# Mutating a nanobody against an ArsR family regulator

The target is a bacterial DNA-binding transcriptional regulator of the ArsR family.

Target sequence: MRRTPKPMLLDLVFAALSDATRRGLLTRLIDGEATVGELAEPLQMSLPAVSKHLRVLEDAGLLRRRINGRTHYITANPKPLHEAVNWIERHRQMWEGSFDKPASLVERAPPETPAGETGTPEMA

Starting nanobody, numbered sequentially along the chain: QVQLVESGGGLVRTGGSLRLSCAASGSTSYIVNFKWYRQAPGLQREWIATIREYGGNDYASSVEGRFTGSRENEETVYLYLNNLEPEDTAVYYCEVFDFASEETYWGQGTQVTVSS

Predicted starting complex, target first:
């Protein structure tokens, strides 16, 4: 029995962004670095709960830590977002291009109703 | 559920080297980064390295340049400890976060003792 495939970075990024608290944390971090305590204060959440959200973001590569003594300063890391944005933008362009395509395509004759497709795919 | 087993600890002299390993088993498909920590007697557990699936590794300043992490595969990482000093004496732990369950798992640790 095969093992479950390891998730791609893109999968981790989308999973991390699927939570409103984590999106809010990223928005705050875009405005500047913060300590874990500073991030937790406005959320009215326990430090462990906030730390778990931060670990999800960290493992998706969306934040970095800078350690000074015992204090962890958290900053956003935009690099993994570029892959997610690129995927979204590529697909948006394809969809919008289809909707915006000129009416000149309507001169294409409707395809004739094909006889049943008999091209069987090769199977391995 | 994830189980972690560290190994490779031992007694070495100042200036010596060791290779620690951390092996994960169980439901490991959603583990991407391994972290190494250490705890000297009477002190708090200290983060020392993050071994990443994607991107480069990070190290605490106390060990940077002397310790190097590497990933053997999806479930096993190493930490190479070089130029060991008595202050490196500690129990070394690995730690992972399971992205699917959002739970953290720790190994039981491996002892490193550096004699002068």
């Amino acid at each position: 029995m095969r093992r479950t495939p390891k998730p791609m970075l893109l999968d981790l990024v989308f999973a991390a962004l699927s939570d409103a608290t984590r999106r809010g944390l990223l928005t705050r971090l875009i405005d500047g670095e913060a300590t874990v305590g500073e991030l937790a204060e406005p959320l009215q959440m326990s430090l462990p709960a906030v730390s778990k959200h931060l670990r999800v973001l960290e493992d998706a590569g969306l934040l970095r830590r800078r350690i000074n003594g015992r204090t962890h300063y958290i900053t956003a890391n935009p690099k993994p977002l570029h892959e997610a944005v690129n995927w979204i933008e590529r697909h948006r362009q394809m969809w919008e291009g289809s909707f915006d395509k000129p009416a000149s395509l309507v001169e294409r004759a409707p395809p004739e109703t094909p006889a049943g497709e008999t091209g069987t795919p090769e199977m391995a | 559920q994830v189980q972690l087993v560290e190994s490779g600890g031992g007694l070495v002299r100042t200036g010596g080297s060791l290779r620690l390993s951390c092996a994960a088993s169980g439901s490991t498909s959603y583990i991407v980064n391994f972290k190494w920590y250490r705890q000297a007697p009477g002190l708090q557990r200290e983060w020392i390295a993050t071994i990443r699936e994607y991107g480069g590794n990070d190290y605490a300043s106390s060990v940077e340049g002397r310790f190097t992490g590497s990933r053997e595969n999806e479930e096993t990482v190493y930490l190479y400890l070089n130029n060991l000093e008595p202050e490196d004496t500690a129990v070394y732990y690995c730690e992972v976060f399971d992205f699917a369950s959002e739970e953290t798992y720790w190994g039981q640790g491996t002892q490193v003792t550096v004699s002068s």

All structures and binding outcomes here are computed predictions, not measurements.

## 1. Glu53Ile/Glu95Phe

The Glu53Ile/Glu95Phe change is predicted to hurt binding badly. In the parent, the starting nanobody, CDR2 Glu53 lies against target Lys6 and CDR3 Glu95 forms a salt bridge with target Arg55. The mutant removes both acids and has no reliable binding pose, so their effects cannot be separated.

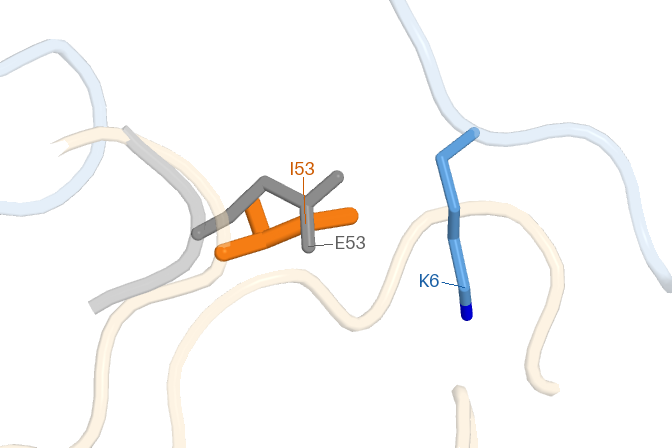
Glu53Ile beside Lys6, with the old side chain gray, the new one orange and target residues blue. Here and below, any dashes link polar atoms that lie close in one sampled model; only those that persist from model to model count as bonds in the text.

## 2. Glu95Tyr

For Glu95Tyr, the predicted outcome is a large loss of affinity. This mutation alone leaves the binding pose uncertain. Tyrosine is bulky and uncharged, which suggests that target Arg55 needs a compact acidic partner.

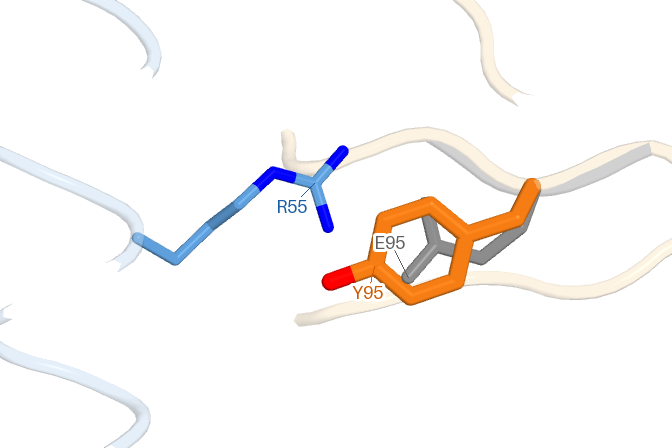
Glu95Tyr laid onto the parent's pose, near target Arg55.

## 3. Ser29Ala

The Ser29Ala mutant probably binds about as strongly as the parent. In CDR1, serine only grazes target Thr4, Pro5 and Pro7, while alanine rests against Thr4. The hydroxyl seems dispensable, and the parent stays.

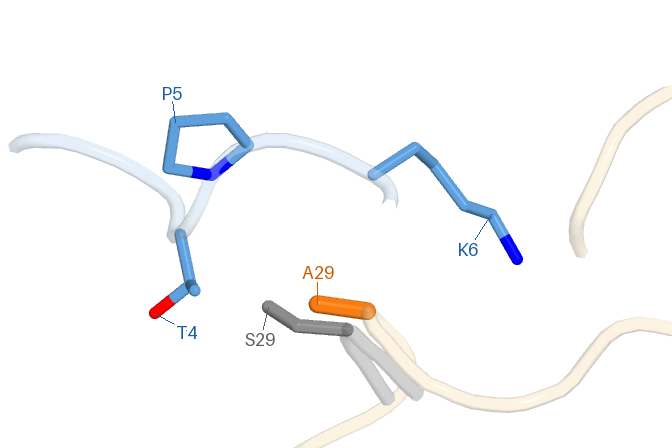
Ser29Ala with target Thr4, Pro5 and Lys6.

## 4. Tyr30Leu/Phe97Tyr

Swapping in Tyr30Leu/Phe97Tyr is expected to make a far weaker binder. CDR1 Tyr30 normally covers target Pro7, and CDR3 Phe97 sits against target Lys52, Arg55 and Val56. The mutant yields no dependable complex. Losing the first ring or adding a hydroxyl to the second could be responsible.

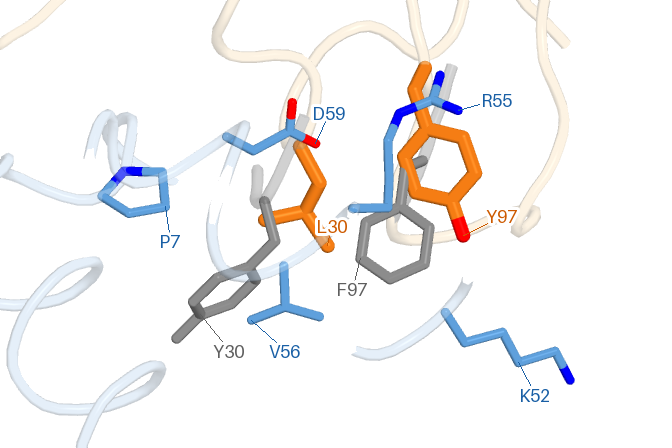
Tyr30Leu and Phe97Tyr with target Pro7, Lys52, Arg55, Val56 and Asp59.

## 5. Glu53Val/Glu95Asp

Predicted affinity for Glu53Val/Glu95Asp drops sharply, and the pose becomes uncertain. Aspartate keeps the charge but may be too short to reach target Arg55. Valine also changes the side chain facing target Lys6, so that explanation is tentative.

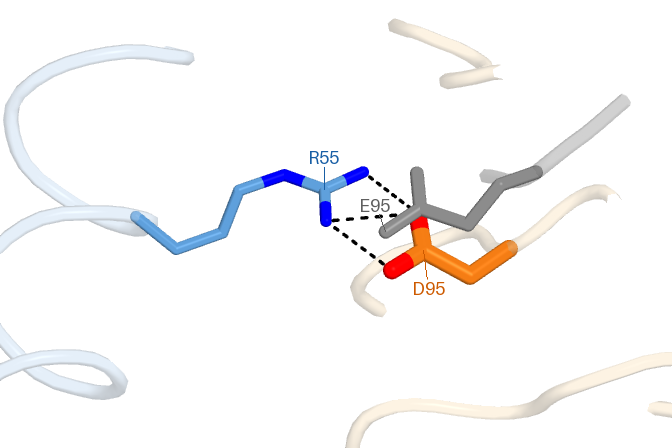
Glu95Asp near target Arg55.

## 6. Phe99Leu

For Phe99Leu, the modelled interface binds better. In CDR3, phenylalanine contacts target Leu12, Ala15, Ala16, Val56 and Asp59, whereas leucine keeps Val56 and Asp59. A smaller hydrophobe may fit more comfortably, though the contacts alone do not explain the gain. This mutant becomes the parent.

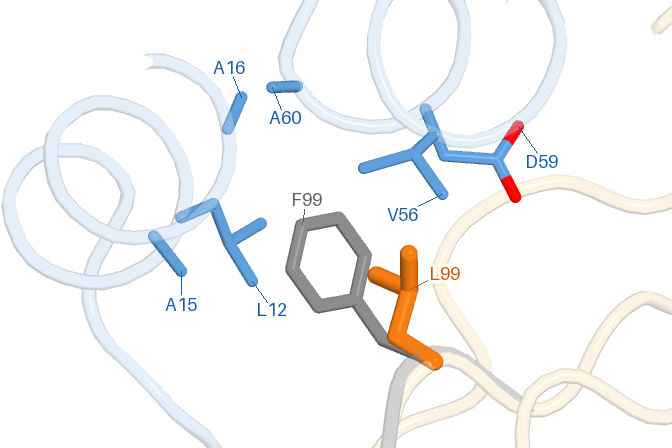
Phe99Leu among target Leu12, Ala15, Ala16, Val56, Asp59 and Ala60.

## 7. Glu102Asp

The Glu102Asp change is predicted to hurt binding. The backbone of CDR3 Glu102 hydrogen-bonds to target Lys52, which aspartate hardly reaches. Shortening the side chain may shift the loop, and a new hydrogen bond from binder Arg52 to the backbone of target Glu58 does not compensate.

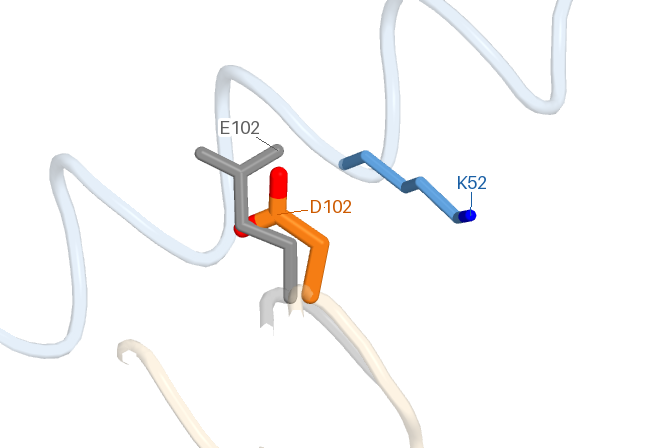
Glu102Asp beside target Lys52.

## 8. Ser29Gln/Glu95Arg

For Ser29Gln/Glu95Arg, the computed outcome is a large loss of affinity. In this parent, Ser29 hydrogen-bonds to the backbone of target Thr4 and Glu95 pairs with target Arg55. The mutant has no credible pose. Repulsion between the two arginines is a likely cause, although neither mutation is isolated.

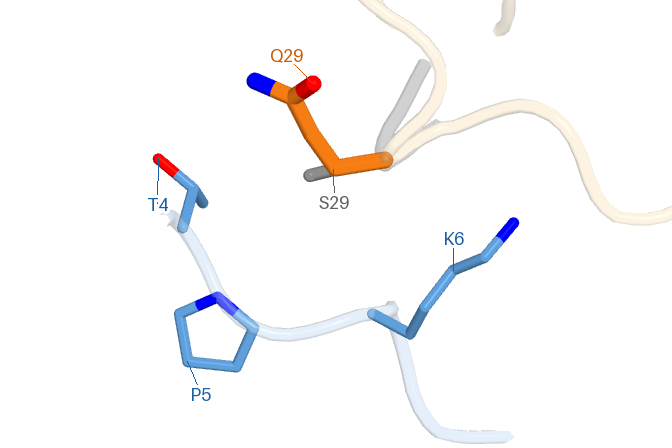
Ser29Gln with target Thr4, Pro5 and Lys6.

## 9. Asn33Tyr/Asp58Gln

The Asn33Tyr/Asp58Gln mutant is predicted to bind much less strongly. CDR1 Asn33 hydrogen-bonds to target Asp59, and CDR2 Asp58 forms a salt bridge with target Arg64. With both replaced, no convincing complex emerges. Crowding by tyrosine, loss of the charge pair, or both may be to blame.

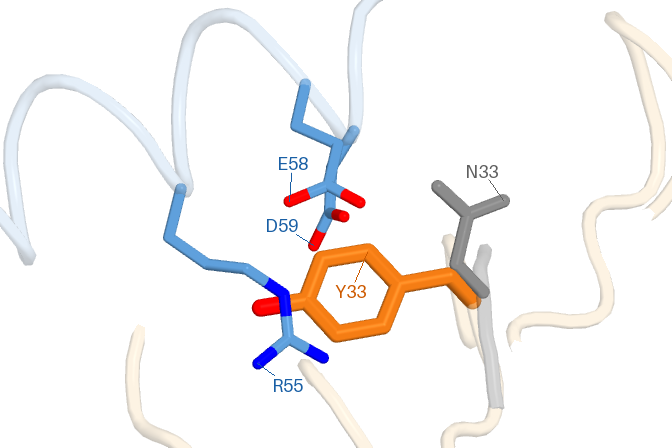
Asn33Tyr laid onto the parent's pose, near target Arg55, Glu58 and Asp59.

## 10. Gly55Leu

Swapping in Gly55Leu is expected to leave an equally good binder. CDR2 Gly55 has no lasting target contact, while leucine reaches target Gly61 and Pro80, and binder Tyr54 picks up target Met8. Binder Arg71 also approaches target Lys6, and those like charges may offset the added packing. The parent is unchanged.

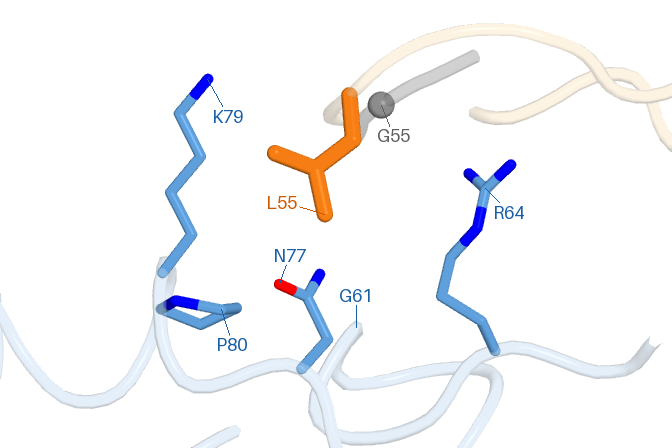
Gly55Leu with target Gly61, Arg64, Asn77, Lys79 and Pro80.

## 11. Ile31Ser/Tyr54Phe

Predicted affinity for Ile31Ser/Tyr54Phe falls steeply. In CDR1, serine loses the backbone hydrogen bond that Ile31 makes to target Lys6. In CDR2, phenylalanine still meets target Leu9 and Leu12 and adds Met8, but lacks tyrosine's hydrogen bond to the Pro7 backbone. Binder Phe97 and Leu99 also lose contact with target Lys52 and Asp59, respectively. Either mutation could be loosening the hold on the target's N-terminal loop.

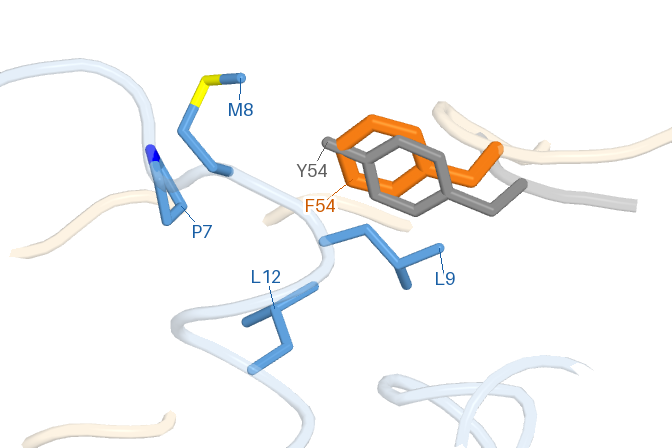
Tyr54Phe with target Pro7, Met8, Leu9 and Leu12.

## 12. Phe97Asn

For Phe97Asn, the modelled interface binds far worse, with no trustworthy pose. The parent's ring lies against target Lys52, Arg55 and Val56. A small polar amide probably cannot cover the valine and the hydrocarbon stems of those basic residues.

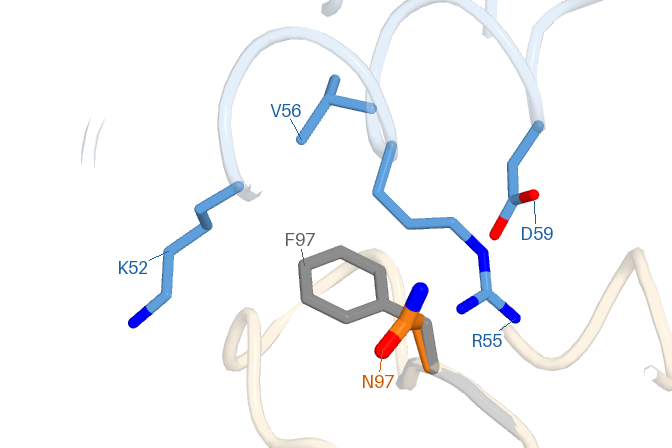
Phe97Asn laid onto the parent's pose, near target Lys52, Arg55, Val56 and Asp59.

## 13. Glu53Tyr/Gly55Gln

The Glu53Tyr/Gly55Gln change is predicted to help binding. Glu53 only brushes target Lys6 in this parent, whereas tyrosine settles against it, plausibly because a ring suits lysine's long stem. Gln55 lightly touches target Leu9 and Gly61, where glycine had no stable contact, and binder Glu102 gains target Val56. The credit cannot be divided, and both mutations are carried forward.

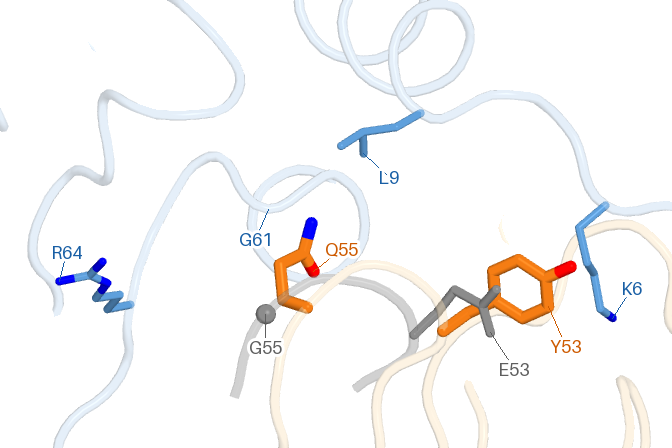
Glu53Tyr and Gly55Gln with target Lys6, Leu9, Gly61 and Arg64.

## 14. Glu103Asp

For Glu103Asp, the predicted outcome is essentially no change in affinity. CDR3 Glu103 just skims target Lys52, and the shorter aspartate loses that touch. The position appears peripheral, and the parent keeps glutamate.

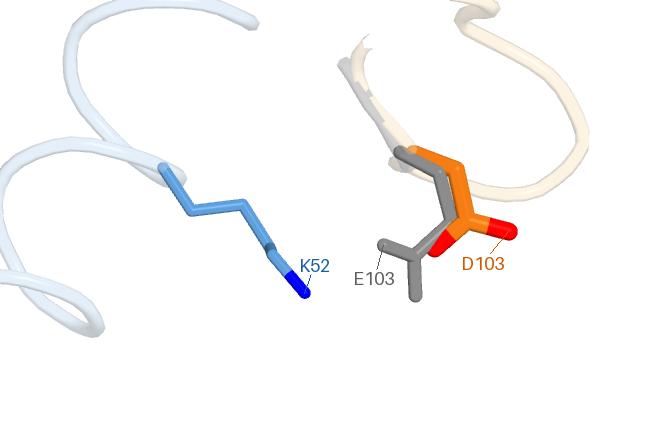
Glu103Asp near target Lys52.

## 15. Tyr54Ala

The Tyr54Ala mutant probably binds much less strongly. Alanine gives up the hydrogen bond to the target's Pro7 backbone and the packing against Met8, Leu9 and Leu12. Binder Glu102 also loses target Val56. Tyrosine appears to be an anchor, supplying both a polar tip and a broad hydrophobic face.

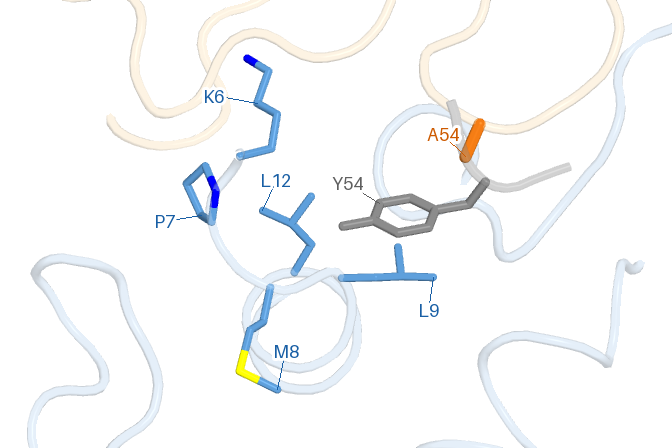
Tyr54Ala with target Lys6, Pro7, Met8, Leu9 and Leu12.

## 16. Val32Leu

Swapping in Val32Leu is expected to leave binding about the same. In CDR1, valine contacts target Leu12 and Asp59. Leucine keeps Leu12 and trades Asp59 for Lys6, while binder Leu99 loses Leu12. The extra bulk seems only to redistribute packing, and valine stays.

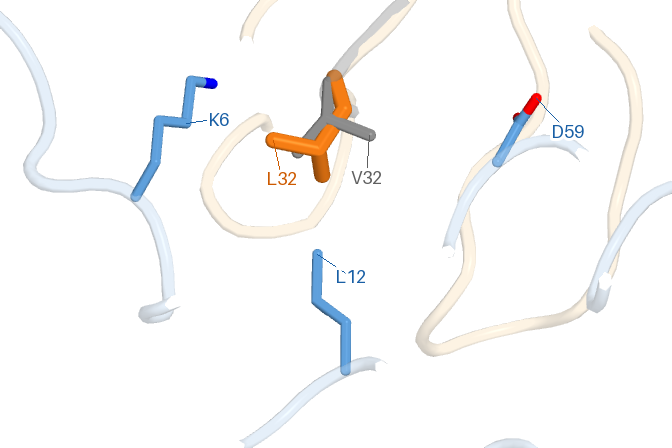
Val32Leu with target Lys6, Leu12 and Asp59.

## 17. Ser29Arg

Predicted affinity for Ser29Arg goes up. Serine makes only glancing contact with target Thr4 through Pro7, while arginine lies along Thr4 and hydrogen-bonds to the Pro5 backbone. Combining packing with a hydrogen bond may be what alanine lacked. This mutant becomes the parent.

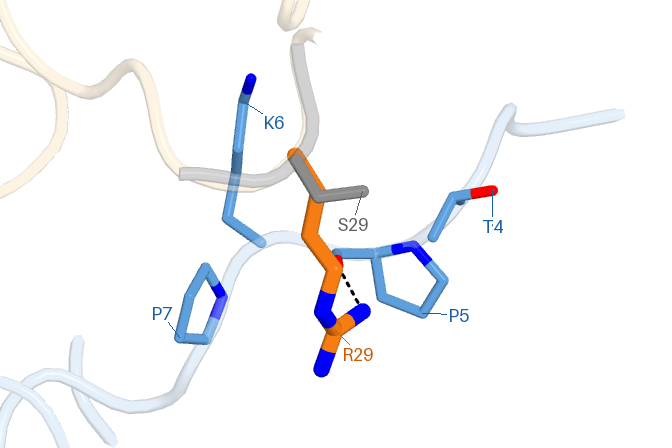
Ser29Arg with target Thr4, Pro5, Lys6 and Pro7.

## 18. Leu99Lys

For Leu99Lys, the modelled interface binds far worse. Leucine nestles against target Leu12, Val56 and Asp59, but lysine only grazes Leu12 and Ala15. This largely hydrophobic patch probably disfavors a charge, even with Asp59 nearby. Binder Gln44 and Glu102 lose contacts with target Arg70 and Lys52, respectively. New contacts from binder Trp47 to target His72 and binder Asp58 to target Arg64 do not make up the loss.

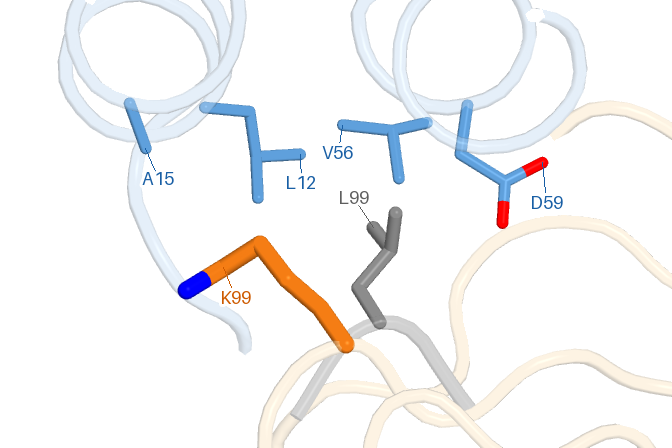
Leu99Lys with target Leu12, Ala15, Val56 and Asp59.

## What the target wants

The best design carries Ser29Arg/Glu53Tyr/Gly55Gln/Phe99Leu. It has a confidently modelled interface and is predicted to bind far better than the starting nanobody.

Final sequence: QVQLVESGGGLVRTGGSLRLSCAASGSTRYIVNFKWYRQAPGLQREWIATIRYYQGNDYASSVEGRFTGSRENEETVYLYLNNLEPEDTAVYYCEVFDLASEETYWGQGTQVTVSS

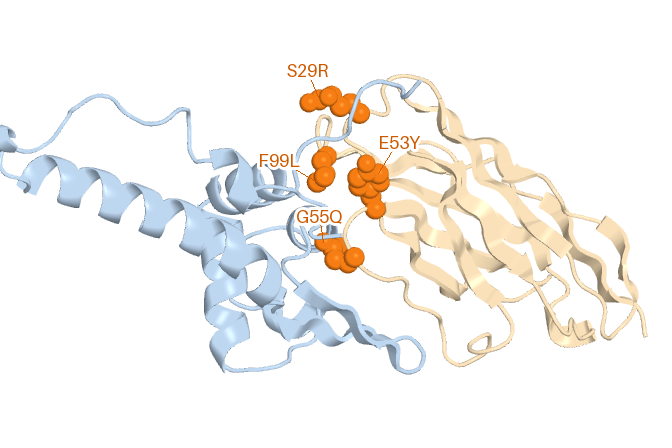
The final complex, with the target pale blue, the binder pale orange and the mutated side chains as orange spheres.

Along the target's N-terminal loop, the predictions favor packing combined with hydrogen bonds to the backbone. Binder Tyr54 provides both, bonding to target Pro7 while covering Leu9 and Leu12, and binder Arg29 does likewise at Pro5 and Thr4. Binder Tyr53, against target Lys6, is favored together with Gln55.

On the target helix bearing Lys52, Arg55 and Val56, the predictions favor an acid at binder position 95, phenylalanine at 97, a medium-sized hydrophobe such as leucine at 99, and glutamate over aspartate at 102. Every mutant that replaces Glu95 fares far worse, though only tyrosine is tested alone. Binder Tyr30, Ile31, Asn33 and Asp58 are prudent to keep, but their evidence comes only from double mutants. Positions 32 and 103 tolerate conservative swaps.

The main changes to avoid for predicted binding are removing the ring at binder position 54, placing a small polar residue at 97, putting lysine at 99 and breaking the salt bridge to target Arg55.